Mutations in a nanobody against a transcriptional regulator

Target, a transcriptional regulator: MRELRWASQEGDGIEHLAFEVREDGFQVESVVVGQRYGKSYGLHYEVRCDTQWRTRYARLKIVGAGELELHGDGDGHWRDGHGLMLSAIEGCMDIDIAATPFTNTLPIRRLQLAQGERRSLQVAYISTPDLQVTRVEQAYSCIELGREYRYEGIFRNFTANMKVDEDGLVLDYPTLFTRLPRER

Starting nanobody, numbered sequentially along its chain: DVQLVESGGGLVQPGGSLRLSCAASGRTSSIALMGWFRQAPGKAREFVVAINRRGNTIDAVSLEGRFTISRDNAKNTVYLQINSLRPEDTAVYYCASETNNDHDPHLHPSSIDYWGQGTLVTVSS

A model of the two together, with the target as the first chain:
């Protein structure tokens, strides 16, 4: 199990994440204290993936407010915590949680991009603290295999080159997040 | 400055369709995004759909694709096509625009630079 932290580059937000490799896949549990749209919030979230980095479960809880629970079958079919089908995000393989750079690891690891390859995809984007889900188009490019990837947010024409560690976890997300060194 | 004027609201029966228009005037070259929000009685203003300069769109997942946005750049006008109307779609619909770009594809009311005055859509059973 690895534990790591990110700091927000635009404020005083911080995340503490526990990452675990299991026989049946990958699991993270995290807490974020953050600020967005003039509101301070606390977030607890869990994400579970299978061995192919396909998201099978996610749960997000905003302190003192709502929660969101998602179940994926690994083939783009999604249900909420009550078993109701979420047809609007049909075909999305990854989630993107606005509060954290962790979810950027999901397509980076799942897509297995070759050096110089670019791939577009549809993603279930989850805003924080509102927990609204929006289907969005993104693209990822492998700039340096295992080291650096370019993210493109198509709708807003936003790009960033992210550096990642050996597990594909983000070290630097320019303008948004930076990985904190492990003290002691 | 930018001004937004909505039109096309009214009374519609369930299962019907309605087309709203939003004409932009003023410094329209500064607009990066245009979109629609709605506010039902006693509810917060919620995102419906948006369109960028290139014609890419996003829509709220909860609305199940019943809301379609389009743009006529020559007229600086966006349209909202609402199909299969339901009583819960009763709301004031607001046109919205942003002039500054952002990294976050989510459109939050606090990030909107200009609002229209709203047009009422009533779906009566």
């Amino acid at each position: 199990m690895r534990e790591l932290r990110w700091a927000s580059q635009e404020g005083d937000g911080i995340e503490h994440l526990a990452f675990e490799v299991r026989e049946d896949g990958f699991q993270v549990e995290s807490v974020v204290v953050g600020q967005r749209y003039g509101k301070s919030y606390g977030l607890h979230y869990e994400v579970r993936c299978d061995t192919q980095w396909r998201t099978r479960y996610a749960r997000l809880k905003i302190v003192g407010a709502g929660e969101l629970e998602l179940h994926g079958d690994g083939d783009g079919h999604w249900r909420d915590g009550h078993g109701l089908m979420l047809s609007a995000i049909e075909g999305c393989m990854d989630i993107d949680i606005a509060a954290t750079p962790f979810t950027n690891t999901l397509p980076i690891r799942r897509l297995q991009l070759a050096q110089g390859e670019r791939r577009s995809l549809q993603v279930a984007y989850i805003s924080t603290p509102d927990l609204q889900v929006t289907r969005v188009e993104q693209a990822y490019s492998c700039i340096e295999l295992g080291r650096e990837y370019r993210y493109e947010g198509i709708f807003r024409n936003f790009t960033a080159n992210m550096k990642v560690d050996e597990d594909g976890l983000v070290l630097d997300y320019p303008t948004l997040f930076t990985r904190l060194p492990r003290e002691r | 400055d930018v001004q937004l004027v909505e039109s096309g609201g009214g009374l519609v029966q369930p299962g019907g369709s309605l087309r709203l228009s939003c004409a932009a005037s003023g410094r329209t070259s500064s607009i990066a995004l245009m979109g629609w929000f709605r506010q039902a009685p006693g509810k917060a203003r919620e995102f419906v759909v948006a369109i960028n300069r290139r014609g890419n769109t996003i829509d709220a997942v909860s609305l199940e694709g019943r809301f379609t946005i389009s743009r006529d750049n020559a007229k600086n006008t966006v349209y909202l096509q609402i199909n299969s109307l339901r009583p819960e779609d009763t709301a004031v619909y607001y046109c919205a625009s942003e002039t500054n770009n952002d990294h976050d594809p989510h459109l939050h009311p606090s990030s909107i630079d200009y609002w229209g005055q709203g047009t009422l859509v009533t779906v009566s059973s």

Nothing was assayed; all structures and effects on binding are model predictions.

Design 1 changed the nanobody's L to W at position 33 and T to W at position 57. L33 had rested against target F155, which T57 only grazed. The design ranked far lower than the start. No reliable pose emerged, perhaps because the bulky rings crowded F155.

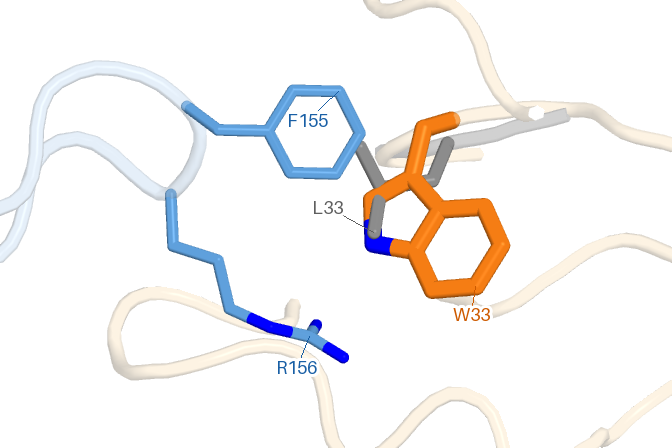
L to W at position 33, overlaid on the earlier pose near target F155 and R156 (old side chain gray, new orange, target blue). Each close-up shows one of several predicted models, with close polar atoms joined by dashes; only those that persist from model to model count as bonds in the text.

Design 2 changed I to V at position 58, which contacted target T134 and F155, and N to E at position 101, which had no stable partner. It ranked better and became the best design so far. V58 kept both neighbors and E101 found none, leaving the gain unexplained.

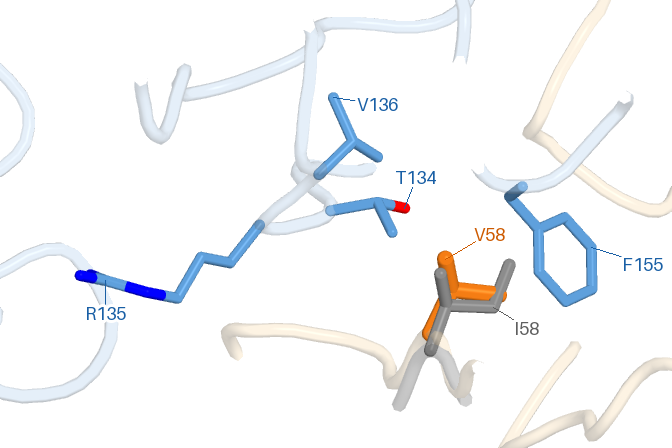
I to V at position 58, with target T134 and F155.

Design 3, built on design 2, changed I to V at position 51, N to S at 52 and D to Y at 104. I51 had skimmed target F155, and N52 had hydrogen-bonded to its backbone. D104 had paired with target R36 and hydrogen-bonded to Y37, Y125 and R156. The calculation strongly disfavored this design. Its pose was uncertain, plausibly because polar anchors were removed.

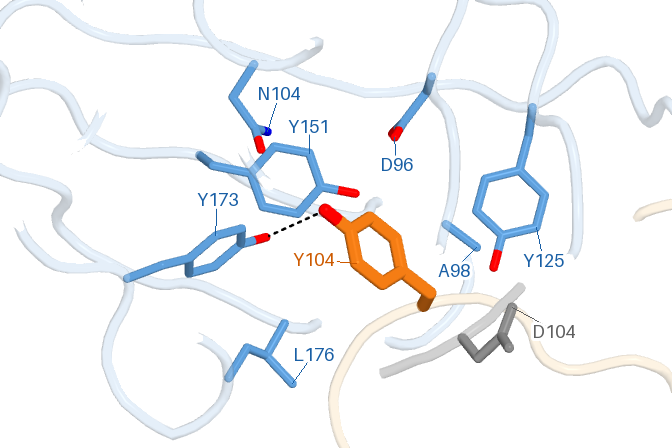
D to Y at position 104, with target D96, Y125 and Y151.

Design 4 changed V to F at position 58, D to N at 102 and S to D at 110. The old residues had respectively touched target T134 and F155, formed a salt bridge with R36, and brushed Y37. Binding was predicted to be greatly impaired. Without a dependable pose, crowding by F58 remained only a possible cause.

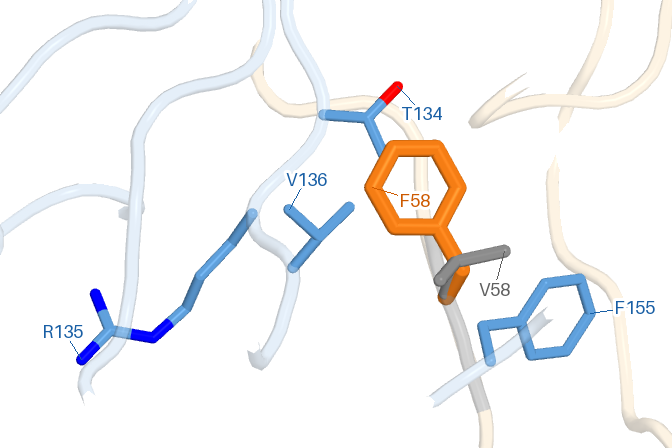
V to F at position 58, overlaid on the earlier pose near target T134 and F155.

Design 5 changed L to I at position 33, R to D at 54 and H to Y at 106. L33 had touched target F155, R54 had hydrogen-bonded to the I154 backbone, and H106 had sat among Y37, S127, D130 and Q132. Ranking higher, it replaced design 2 as the best design so far. I33 added target R156, while D54 merely grazed N157. Y106 added Y125 and retained a hydrogen bond to D130, which nanobody H108 now also bonded. Broader packing may have outweighed the lost bond at 54 and the loss of D102's salt bridge.

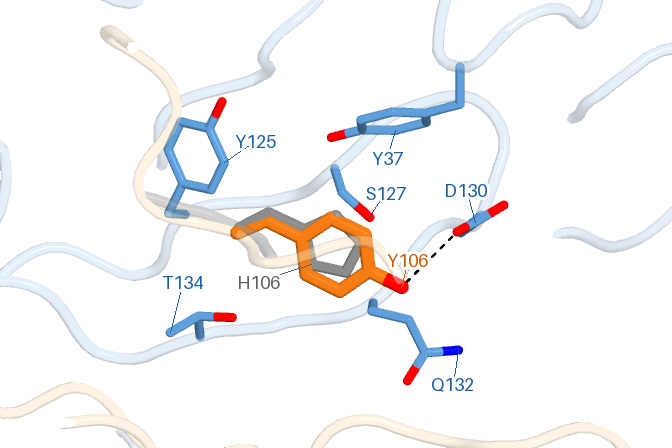
H to Y at position 106, with target Y37, Y125 and D130.

Design 6, built on design 5, changed I to Y at position 33, V to Y at 58 and P to W at 105. I33 had contacted target F155 and R156, V58 had met T134 and F155, and P105 had lain against Y125 and V136. It ranked much worse. W105 reached further, to target Y151 and F155, but Y106 lost its hydrogen bond to D130, suggesting that added bulk displaced the CDR3 loop.

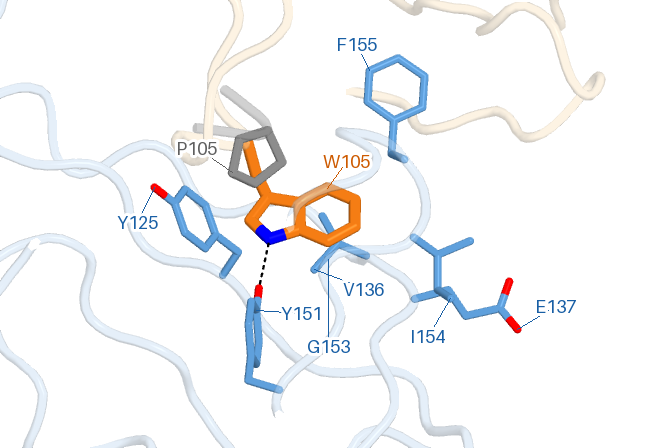
P to W at position 105, with target Y125, V136 and Y151.

Design 7 changed I to L at position 33, I to F at 51 and Y to R at 106. Both isoleucines had bordered target F155, and Y106 had spanned Y37, Y125 and D130. The ranking fell sharply. R106 formed a salt bridge with D130 but left both target tyrosines, so charge pairing may not have replaced ring packing.

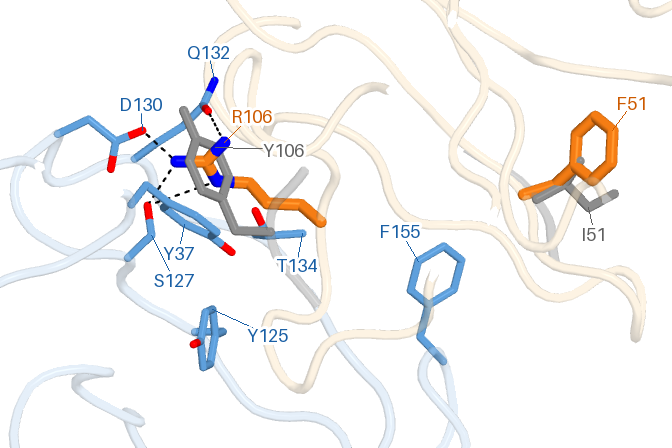
Y to R at position 106 and I to F at 51, with target Y37, D130 and F155.

Design 8 changed D to E at position 104, P to V at 105 and Y to H at 106, in the stretch contacting target R36, Y37, Y125 and D130. It was heavily disfavored. E104 still paired with R36 but lost Y37, and H106 missed Y37 and D130. Histidine had served in earlier designs, so the longer acid or the loss of proline's rigidity may have shifted the loop.

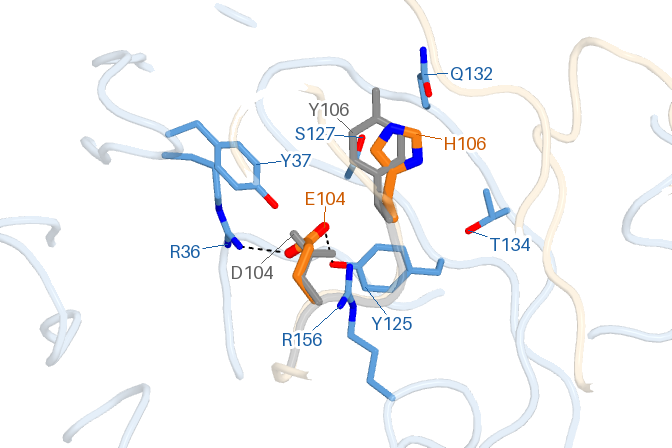
Y to H at position 106 and D to E at 104, with target R36, Y37 and Y125.

Design 9 changed I to N at position 33, E to D at 98 and H to L at 108. I33 had touched target F155 and R156, E98 had paired with R156, and H108 had contacted Y37 and D130. The model predicted severely impaired binding. D98 kept the salt bridge, but N33 lost R156 and L108 could not hydrogen-bond to D130; either loss may have mattered.

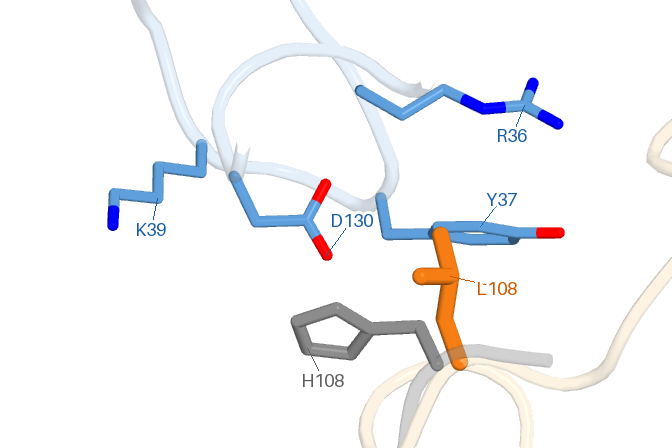
H to L at position 108, with target Y37 and D130.

Design 10 changed I to Q at position 33, A to Y at 50 and T to L at 57. All had bordered target F155, A50 and T57 only lightly. It ranked far below design 5. No trustworthy pose was found, possibly because larger side chains left too little room for F155.

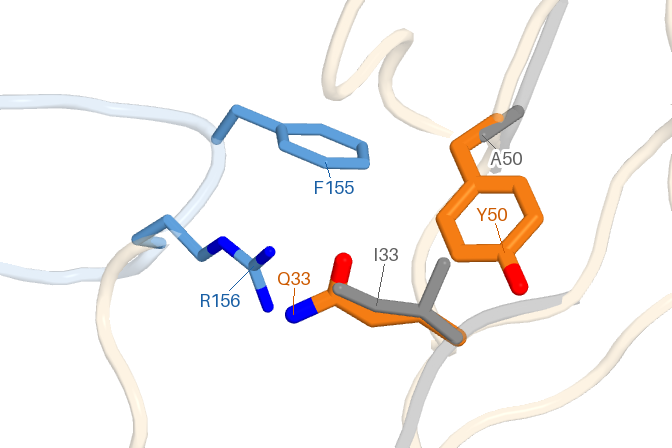
I to Q at position 33 and A to Y at 50, overlaid on the earlier pose near target F155 and R156.

Design 11 changed T to G at position 57, D to Y at 104 and H to T at 108. T57 had grazed target F155, D104 had bonded to R36, Y37 and Y125, and H108 to D130. The calculation disfavored it by a wide margin. Y104 hydrogen-bonded to target E10 instead, and neither T108 nor Y106 held D130, suggesting a disrupted polar network.

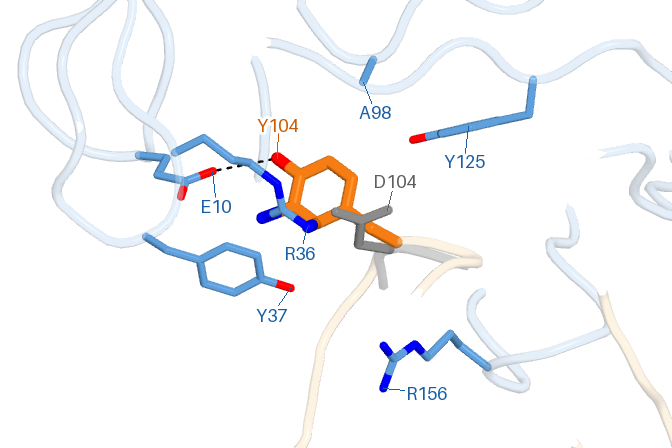
D to Y at position 104, with target E10, R36 and Y125.

Design 12 changed E to R at position 98, D to A at 102 and S to R at 110. Both acids had contacted target R156, and S110 had skimmed Y37. It ranked much lower. R110 leaned on Y37, but R98 had no lasting partner and D104 lost its backbone bond to R156. Added positive charge may have repelled that arginine.

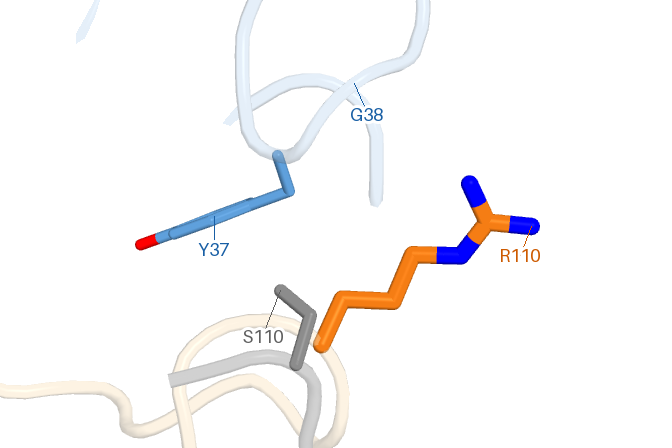
S to R at position 110, with target Y37 and G38.

Design 13 changed D to N at position 54, T to S at 57 and D to M at 104. D54 and T57 had brushed target N157 and F155, respectively, while D104 had bonded to R36, Y37 and Y125. Predicted binding was badly impaired. M104 touched R36 and Y125 without the carboxylate's bonds, and Y106 lost several neighbors, again suggesting that aspartate positioned the loop.

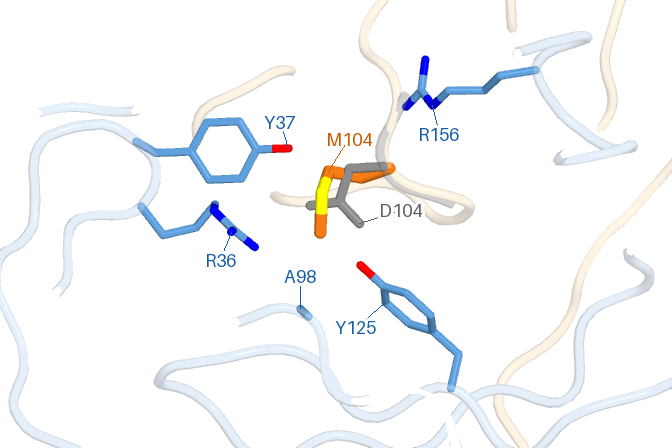
D to M at position 104, with target R36, Y37 and Y125.

Design 14 changed M to S at position 34, E to D at 101 and D to S at 102. Only D102 had steadily touched the target, at R156. The design ranked far worse. S102 kept that contact, so the interface offered no explanation. Position 34 usually faces a nanobody's core, which serine may have weakened.

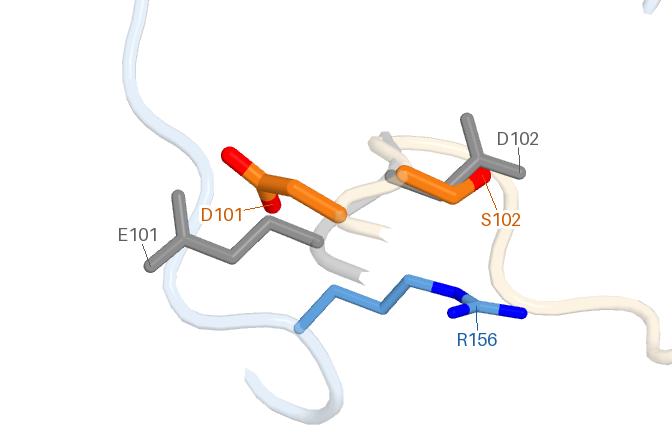
D to S at position 102 and E to D at 101, with target R156.

Design 15 changed E to I at position 98, D to S at 102 and S to K at 111. E98 had formed a salt bridge with target R156, D102 had rested against it, and S111 had no regular partner. It was predicted to improve binding over design 5. I98 and S102 only grazed R156, but the nanobody's N100 backbone now hydrogen-bonded to it, and K111 lay against target Y37. These contacts may have offset the lost salt bridge. S102 also appeared in design 14, so it did not decide the ranking alone.

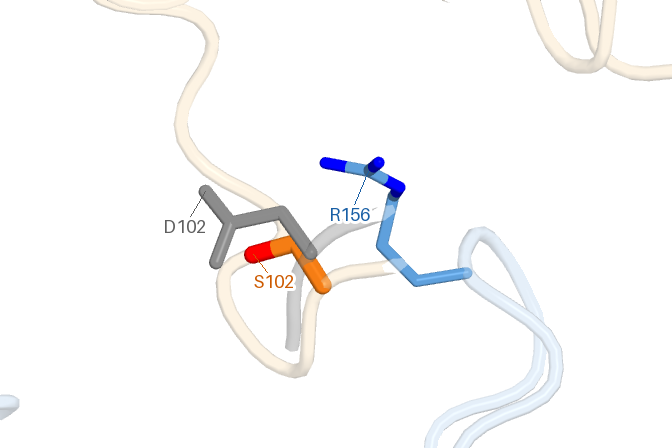
D to S at position 102, with target R156.

Design 15 was the best overall, carrying the mutations of designs 2 and 5 forward. It had a confidently modelled interface and ranked far above the start.

Its sequence: DVQLVESGGGLVQPGGSLRLSCAASGRTSSIAIMGWFRQAPGKAREFVVAINRDGNTVDAVSLEGRFTISRDNAKNTVYLQINSLRPEDTAVYYCASITNESHDPYLHPSKIDYWGQGTLVTVSS

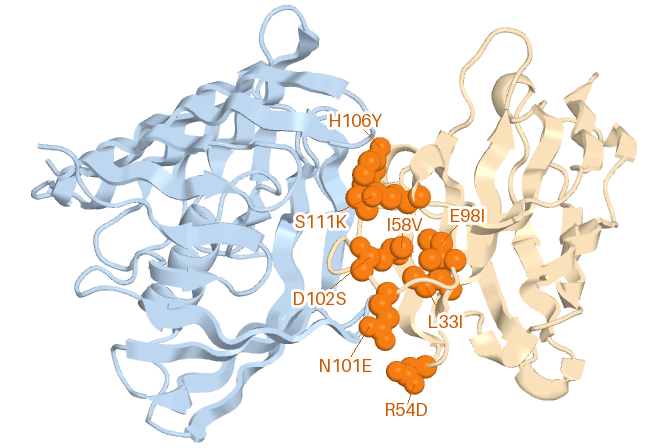
The final complex, with the target pale blue, the nanobody pale orange and side chains differing from the start as orange spheres.

The predictions favored moderate-sized aliphatic residues around target F155 (nanobody I33, V58 and L107), with N52 bonding to its backbone. In CDR3 they favored a short acid at 104 for target Y37 and Y125, proline at 105 against Y125 and V136, a hydrogen-bonding ring at 106 reaching D130, and histidine at 108 beside Y37. Backbone hydrogen bonds held target R156, and the salt bridge from 98 was dispensable. The calculation disfavored designs with bulky rings near F155, polar residues at 33, arginine at 98 or 106, or any tested replacement of D104. Because mutations always came in groups, these individual preferences remained inferences.